A protein surface that mixes arginines and lysines with glutamates and small nonpolar side chains poses an awkward chemical problem. A binder must pay for stripping water from charged groups, place partners of the right sign beside them, and still fit closely over the nonpolar parts. Our example is a YlxR domain-containing protein from unclassified Armatimonadota, and the binder is a nanobody of 122 residues. Nothing here comes from a binding experiment: every structure and every outcome is computed.

Target sequence, possibly a single domain of the protein: MSEPVRRCVVCKTRRPQRELLRLRSHPQGKTLVWGHRGVGRSAYACPETCQAAMMEPARLARALKRPISPDEIPLTI

Starting nanobody: QVQLQESGGGLVQAGGSLRLSCAVSGSIVGIDDVDWYRQAPGKQRELVASLDDDGDTFYADSVKGRFTITRDNAKNTVYLQMNSLKPEDTAVYYCHASKLPSDYYDGVLHYWGQGTQVTVSS

Computed backbone of the complex, before any changes:
């Protein structure tokens, strides 16, 4: 019943998942999708303060456990 | 200002080992992520290994189980231990670090070394 707690990939603060931005790795391809719905390994970040820094390819690769191409990274939020 | 200097590259026989070092100088407080990249001739630079300040890691599939990234904060040095080397590991290896700015920031600071050549002969 309790909401999952996730760690921000930037500042490492642990917060309830709904309070964080979620960037989800689409299970069928090399695409990254914003949002709390859907399945797939995800990277989480604090809104406003950590959003830009989470877009680093190496940081995403670590969180998502696969190589991340710059082409997959959303240019706008 | 942070500076990175790689060392430990060279020529090695297939199946051998090397340890790359990346000396980090300057203001290293706030360095959150350290990484190794490599670029083989005619190929794009690829992420090989990554380590954050909590000990979380990533390894490319081609090196998983053979390479280990470590960080020695007392020596301000990042290492890449490379075991069971293959000719396919031949590349220039680059150390990379990123630093989060202080409380009021919009971006991440990036630092790159000059690279060190690793050549694995068959």
């Amino acid at each position: 019943m309790s909401e999952p707690v996730r760690r921000c990939v930037v500042c490492k603060t642990r917060r309830p998942q709904r309070e964080l931005l979620r960037l989800r790795s689409h299970p069928q391809g090399k695409t990254l999708v914003w949002g709390h719905r859907g399945v797939g390994r995800s990277a989480y970040a604090c809104p406003e303060t950590c959003q830009a820094a989470m877009m680093e390819p190496a940081r995403l690769a670590r969180a998502l456990k696969r190589p991340i191409s710059p082409d997959e990274i959303p240019l706008t939020i | 200002q942070v500076q990175l200097q790689e060392s430990g590259g060279g020529l090695v026989q297939a199946g051998g080992s090397l340890r790359l070092s990346c000396a980090v100088s300057g203001s290293i407080v706030g360095i959150d992520d350290v990484d190794w990249y490599r670029q083989a001739p005619g190929k794009q630079r690829e992420l090989v290994a990554s380590l954050d300040d909590d000990g979380d890691t990533f390894y490319a599939d081609s090196v998983k189980g053979r390479f280990t990234i470590t960080r020695d904060n007392a020596k301000n040095t990042v290492y890449l231990q490379m075991n069971s080397l293959k000719p396919e590991d031949t590349a220039v290896y680059y150390c990379h670090a990123s630093k989060l700015p202080s409380d009021y920031y919009d971006g991440v600071l990036h630092y790159w070394g000059q690279g060190t050549q690793v050549t694995v002969s068959s």

Residues are numbered sequentially along each chain, not by an antibody scheme. The starting nanobody is the running best at the outset, although it has no reliably predicted position on the target.

## Design 1: D52E

With D52E in CDR2, computed binding goes down. The replacement keeps the negative charge and lengthens the side chain by one methylene. Neither version docks reliably, so contacts cannot explain the difference, and Asp52 stays.

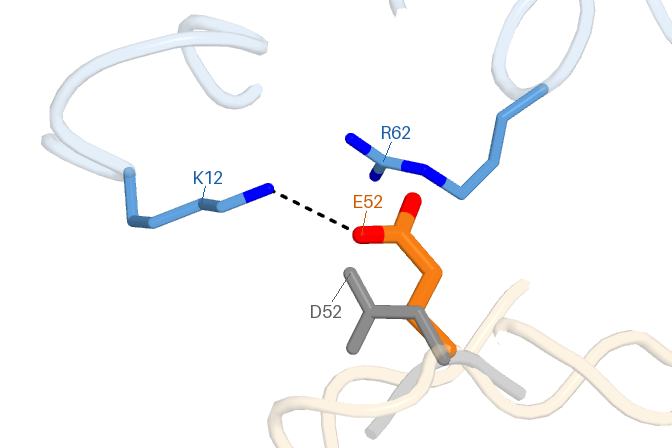
D52E near target Lys12 and Arg62, with the old binder laid onto the new pose, the old side chain gray, the new one orange and target residues blue. Each close-up shows one of several predicted models, with close polar atoms joined by dashes; the discussion ignores those that don't recur across predictions.

## Design 2: S50K

S50K, also in CDR2, gives a poorer predicted binder. A small hydroxyl side chain becomes long and positively charged. The binding mode remains uncertain, so we cannot tell whether size or charge is responsible.

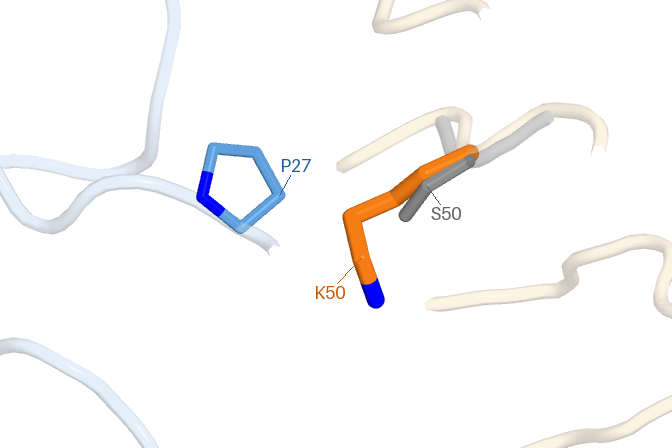
S50K and target Pro27, with the old binder laid onto the new pose.

## Design 3: F58A

The CDR2 replacement F58A is expected to hurt. Cutting an aromatic ring back to a methyl group removes surface that could pack against a partner, but without a trustworthy complex this is only a guess. The starting sequence remains the running best.

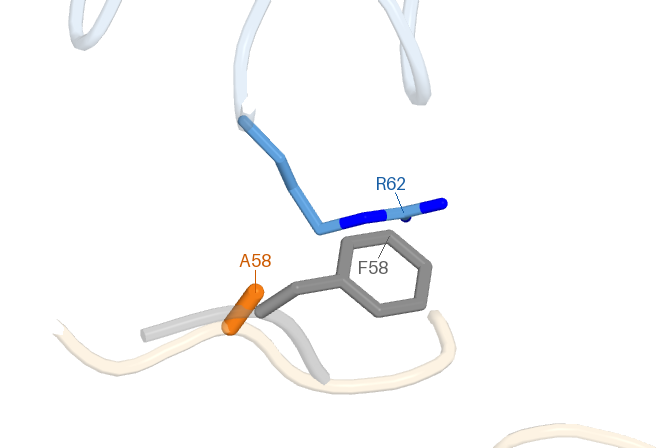
F58A and target Arg62, with the old binder laid onto the new pose.

## Design 4: S98T

With S98T in CDR3, predicted affinity is far higher. The nanobody now takes up a well-defined position, in which Thr98 just grazes target Arg59. So light a contact does not explain so large a gain. Threonine keeps the hydroxyl and adds a methyl branch that restricts the backbone, so it may steady the base of CDR3. This design becomes the running best.

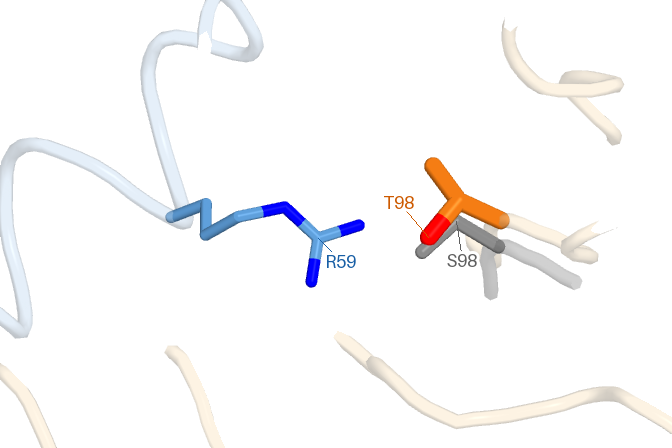
S98T beside target Arg59.

## Design 5: D35Q

D35Q, in CDR1, sends computed binding sharply down. The binder's Asp35 makes only glancing contact with target Ala58 and Arg62, yet with the longer, neutral glutamine the docking becomes uncertain. A residue can evidently matter more than its direct contacts suggest.

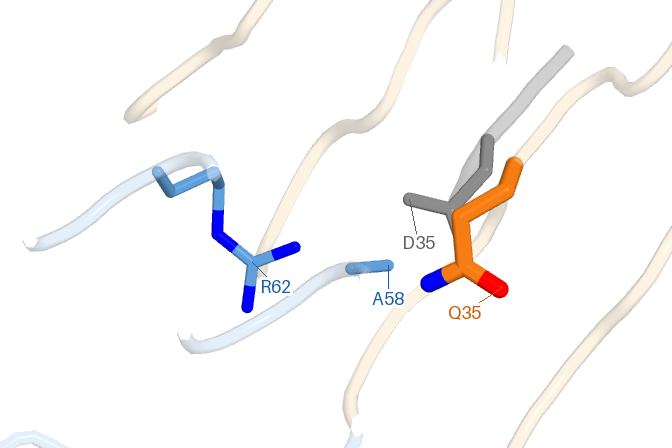
D35Q with target Ala58 and Arg62.

## Design 6: D52R

D52R is far inferior by the score. In the running best, Asp52 forms salt bridges with target Lys12 and Arg62 and lies against the latter. Arginine would bring a bulky positive group to these positive partners, a plausible reason why no reliable complex emerges. Since glutamate also fares worse in design 1, short reach may matter as well as charge.

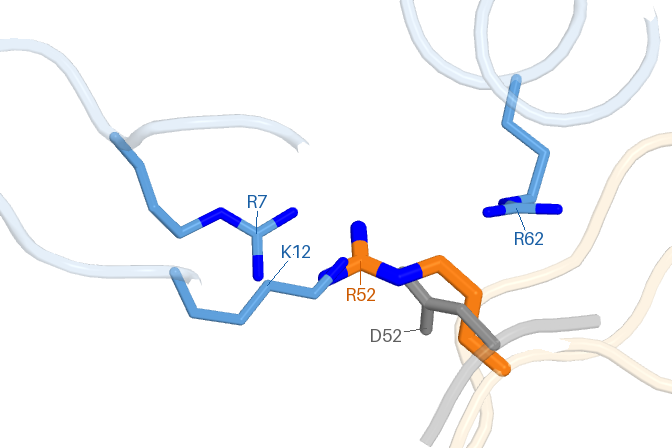
D52R with target Arg7, Lys12 and Arg62, the variant laid onto the earlier design's pose.

## Design 7: D33N

The CDR1 replacement D33N is expected to help. Asp33 forms salt bridges with target Arg59 and Arg62, whereas the similarly shaped but neutral Asn33 hydrogen-bonds to Arg62.

Contacts around target Glu56 also shift. The binder's Thr98 now packs against it and Asp35 comes close despite the like charge, while Val108 loses its packing and His110 its hydrogen bond there. Why should giving up salt bridges help? Perhaps a neutral amide is easier to bury near both Glu56 and the binder's other aspartates. Asn33 joins Thr98 in the running best.

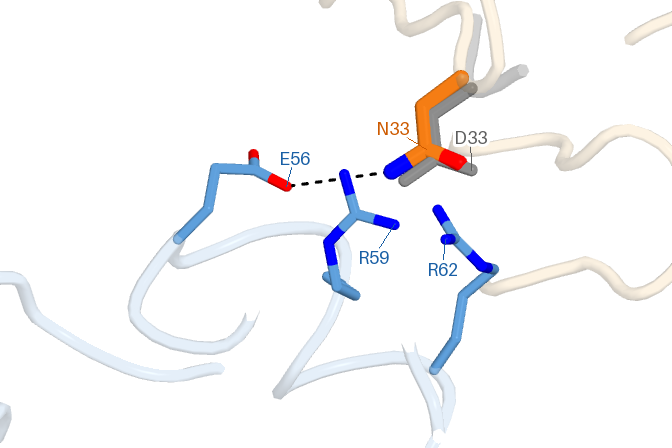
D33N with target Glu56, Arg59 and Arg62.

## Design 8: S50L

S50L makes a much poorer predicted binder. The binder's Ser50 sits against Arg62 on a target helix and hydrogen-bonds to it. Leucine cannot make that bond and needs more room, and either problem could explain why the nanobody no longer docks convincingly.

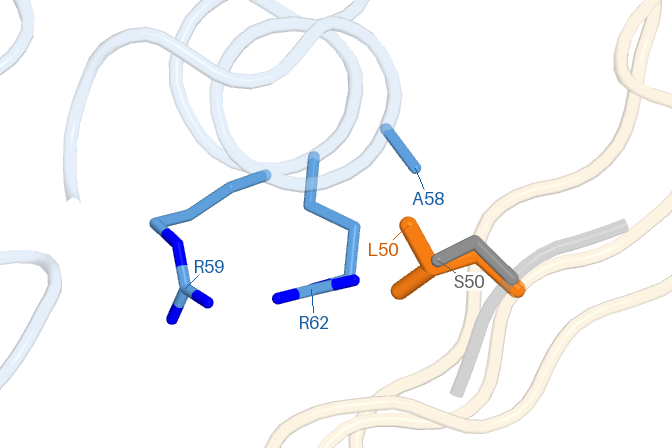
S50L with target Ala58, Arg59 and Arg62, the variant laid onto the earlier design's pose.

## Design 9: S50Q/G107N

For S50Q/G107N, predicted affinity is much lower. The binding mode that holds Ser50 against target Arg62, with Gly107 of CDR3 brushing target Ala52 and Ala53, is no longer dependable. Glutamine can hydrogen-bond but may be too long, and asparagine may crowd the alanines or restrict the loop. We cannot divide the blame between them.

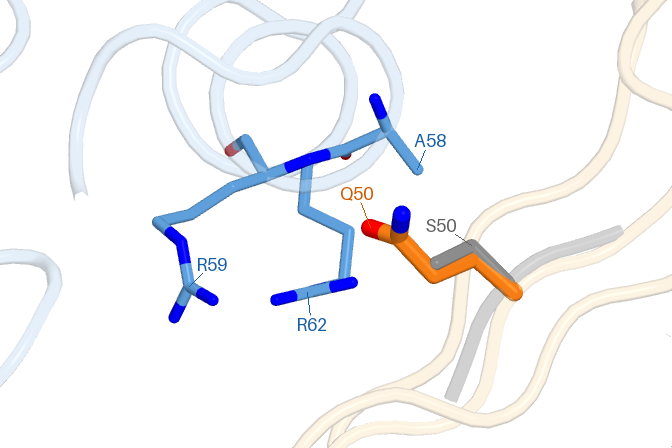
S50Q with target Ala58, Arg59 and Arg62, the variant laid onto the earlier design's pose.

## Design 10: F58W

Computed binding falls steeply with F58W. The binder's Phe58 rests on target Ala61, Arg62, Lys65, Arg66 and Pro67, where a helix runs into a loop. Long basic side chains have hydrocarbon stems that offer good packing for a ring. With tryptophan the placement becomes unreliable. Taken with the alanine result, this suggests a site sized for phenylalanine.

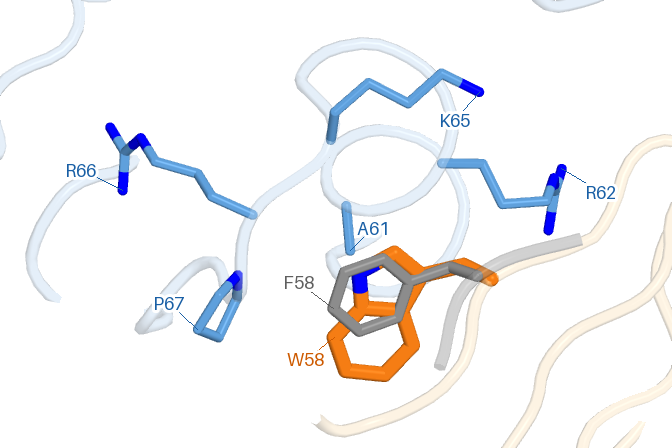
F58W with target Ala61, Arg62, Lys65, Arg66 and Pro67.

## Design 11: L51K/Y105R

L51K/Y105R is a better predicted binder. In CDR2, position 51 only skims target Arg62, whether it is leucine or lysine. In CDR3, Tyr105 packs against target Glu48 and Thr49, while Arg105 forms a salt bridge with Glu48, keeps the packing on Thr49 and adds a hydrogen bond between its backbone and that of Thr49. The binder's Tyr104 also gains contact with target Cys11, and Val108 returns to Glu56.

A positive side chain suits this acidic loop, which makes Arg105 the likelier contributor, but neither replacement is tested alone. Both pass into the running best.

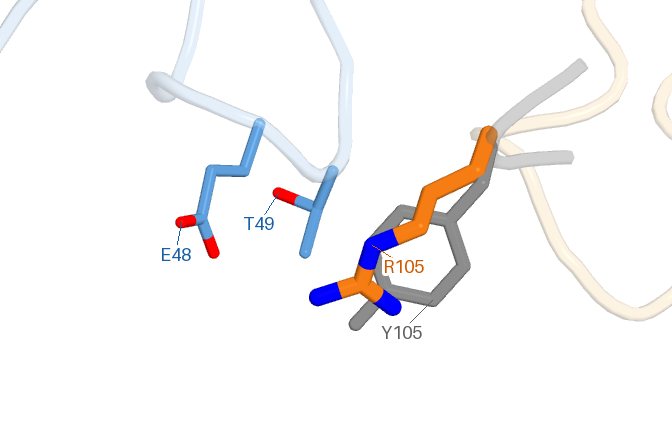
Y105R with target Glu48 and Thr49.

## Design 12: D35Q

On this new background, D35Q is expected to hurt badly. It removes the like-charge approach of Asp35 to target Glu56, Gln35 packs against target Ala58, and the binder's Thr57 gains a backbone hydrogen bond to target Lys65. These changes look favorable and do not account for the loss. With the same result on two backgrounds, we may infer that aspartate supports the binder's local structure or its overall charge match.

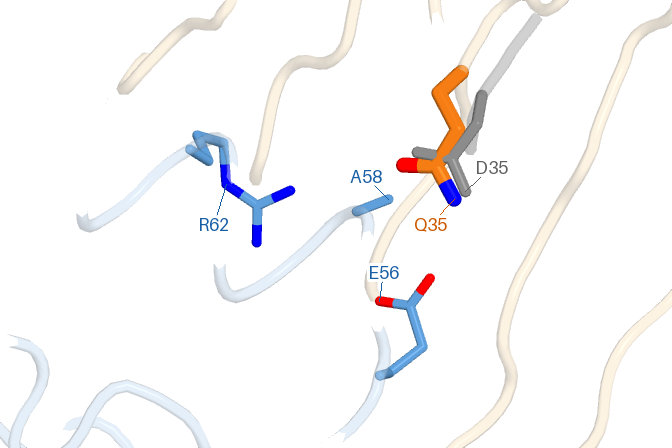
D35Q with target Glu56, Ala58 and Arg62.

## Design 13: S50F

With S50F, predicted affinity is far lower. The large ring has no hydroxyl to offer target Arg62, and the complex loses its defined arrangement. Lysine, leucine, glutamine (in a double replacement) and phenylalanine differ in chemistry but are all larger than serine, so limited space is the simplest common explanation.

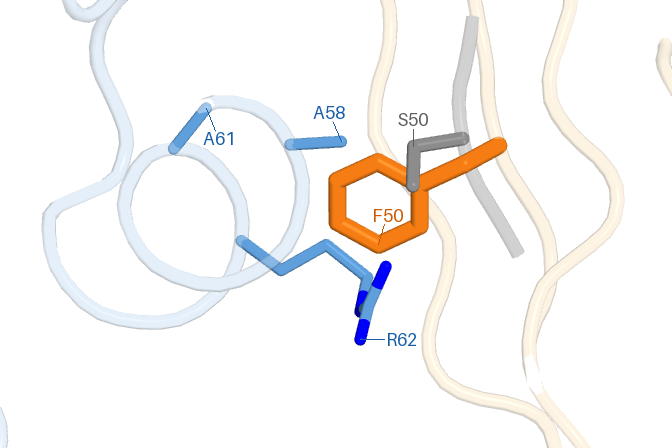
S50F with target Ala58, Ala61 and Arg62, the variant laid onto the earlier design's pose.

## Design 14: Y104L

Y104L, in CDR3, leaves computed binding about level. Tyr104 covers target Val10, Cys11 and Cys50, while leucine reaches only Val10. The cysteine contacts apparently add little. With no clear gain, the running best keeps tyrosine.

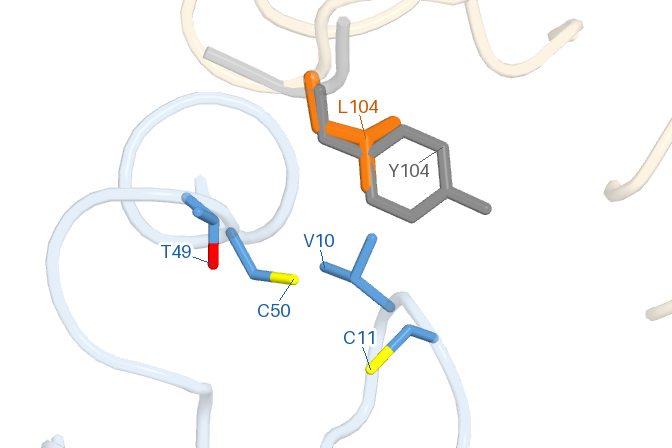
Y104L with target Val10, Cys11, Thr49 and Cys50.

## Design 15: Y104F

Y104F is roughly equal to the running best by the score. Without the hydroxyl, the ring still packs against target Val10 and Cys11 but loses Cys50. All the side chains tried here reach Val10, so nonpolar cover of that residue may be enough. Tyr104 again stays.

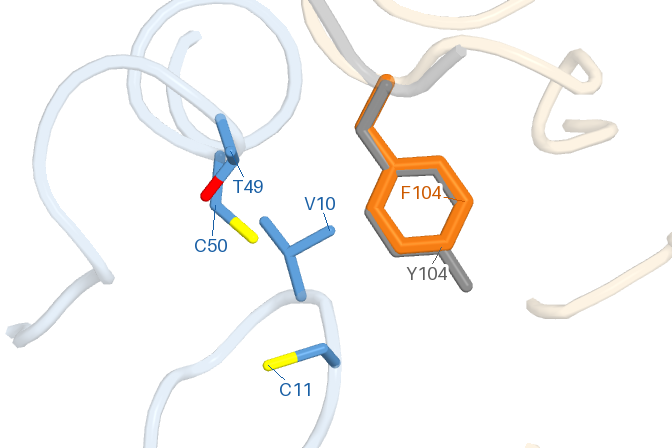
Y104F with target Val10, Cys11, Thr49 and Cys50.

## Design 16: T98I

T98I yields a far poorer predicted binder. Threonine and isoleucine both pack against target Glu56, so contacts alone do not tell them apart. Isoleucine keeps the branch but is larger and has no hydroxyl, which may be costly beside a carboxylate. Given the result with serine, the position seems to need a side chain that is both branched and polar.

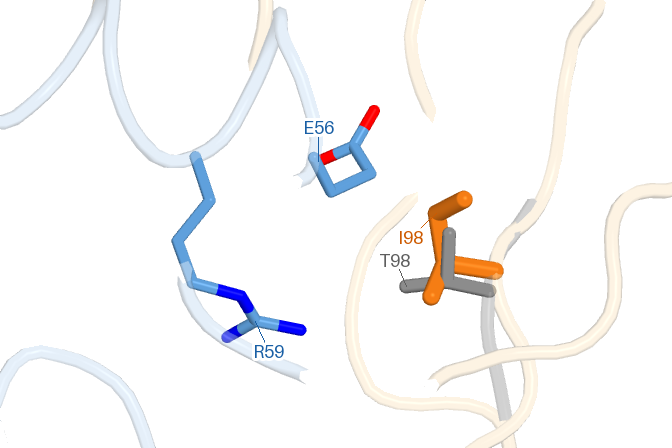
T98I with target Glu56 and Arg59.

## Design 17: D32G

Computed binding drops a long way with D32G in CDR1. Asp32 forms a salt bridge with target Arg59, whereas glycine makes no lasting contact. The salt bridge from the binder's Asp54 to target Arg7 also disappears. Asp32 therefore seems to help position the wider interface, though the flexibility of glycine may add to the loss.

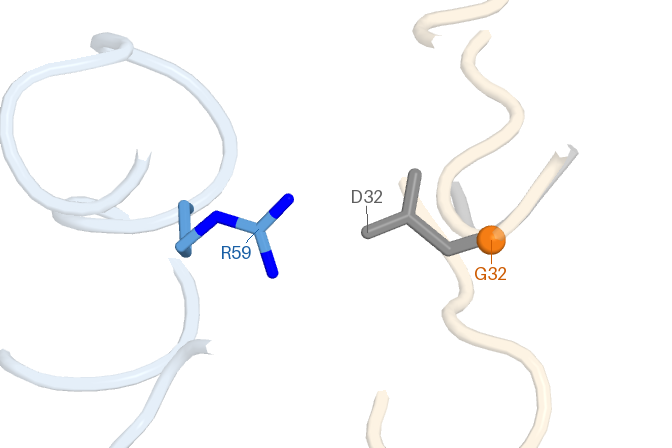
D32G beside target Arg59.

## What the target asks of a binder

The overall best is design 11, which carries D33N/L51K/S98T/Y105R. Its modelled complex is well defined, and its predicted affinity is far higher than that of the start.

Final nanobody: QVQLQESGGGLVQAGGSLRLSCAVSGSIVGIDNVDWYRQAPGKQRELVASKDDDGDTFYADSVKGRFTITRDNAKNTVYLQMNSLKPEDTAVYYCHATKLPSDYRDGVLHYWGQGTQVTVSS

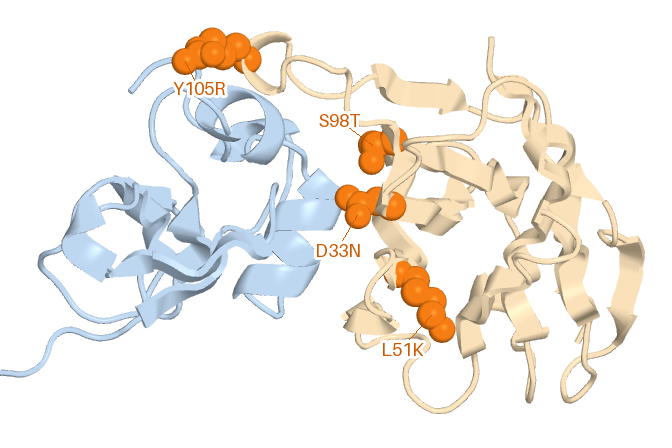
The whole final complex, with the target pale blue, the binder pale orange and side chains that differ from the start as orange spheres.

The predictions favor charges matched locally. The binder's Asp32, Asp52, Asp54 and Asp56 meet target Arg59, Lys12, Arg7 and Lys65 respectively, although Asp54 and Asp56 are never varied. Arg105, introduced together with Lys51, meets target Glu48. Position 33, which ends up hydrogen-bonding to both Glu56 and Arg62 of the target, does better as a neutral amide.

They also favor a close fit along the target helix: a small serine at binder position 50 against Arg62, phenylalanine at 58 across the helix end, and threonine at 98 beside Glu56. Framework Leu47 adds packing on target Ala58, as do Leu100 on Val10 and Val108 and His110 on Glu56. Position 104 is more tolerant, accepting tyrosine, phenylalanine or leucine.

The changes to avoid, by these predictions, are added bulk at 50, a smaller or larger side chain at 58, a longer or positive one at 52, isoleucine at 98, glycine at 32, and glutamine at 35, even though it removes an apparent charge conflict.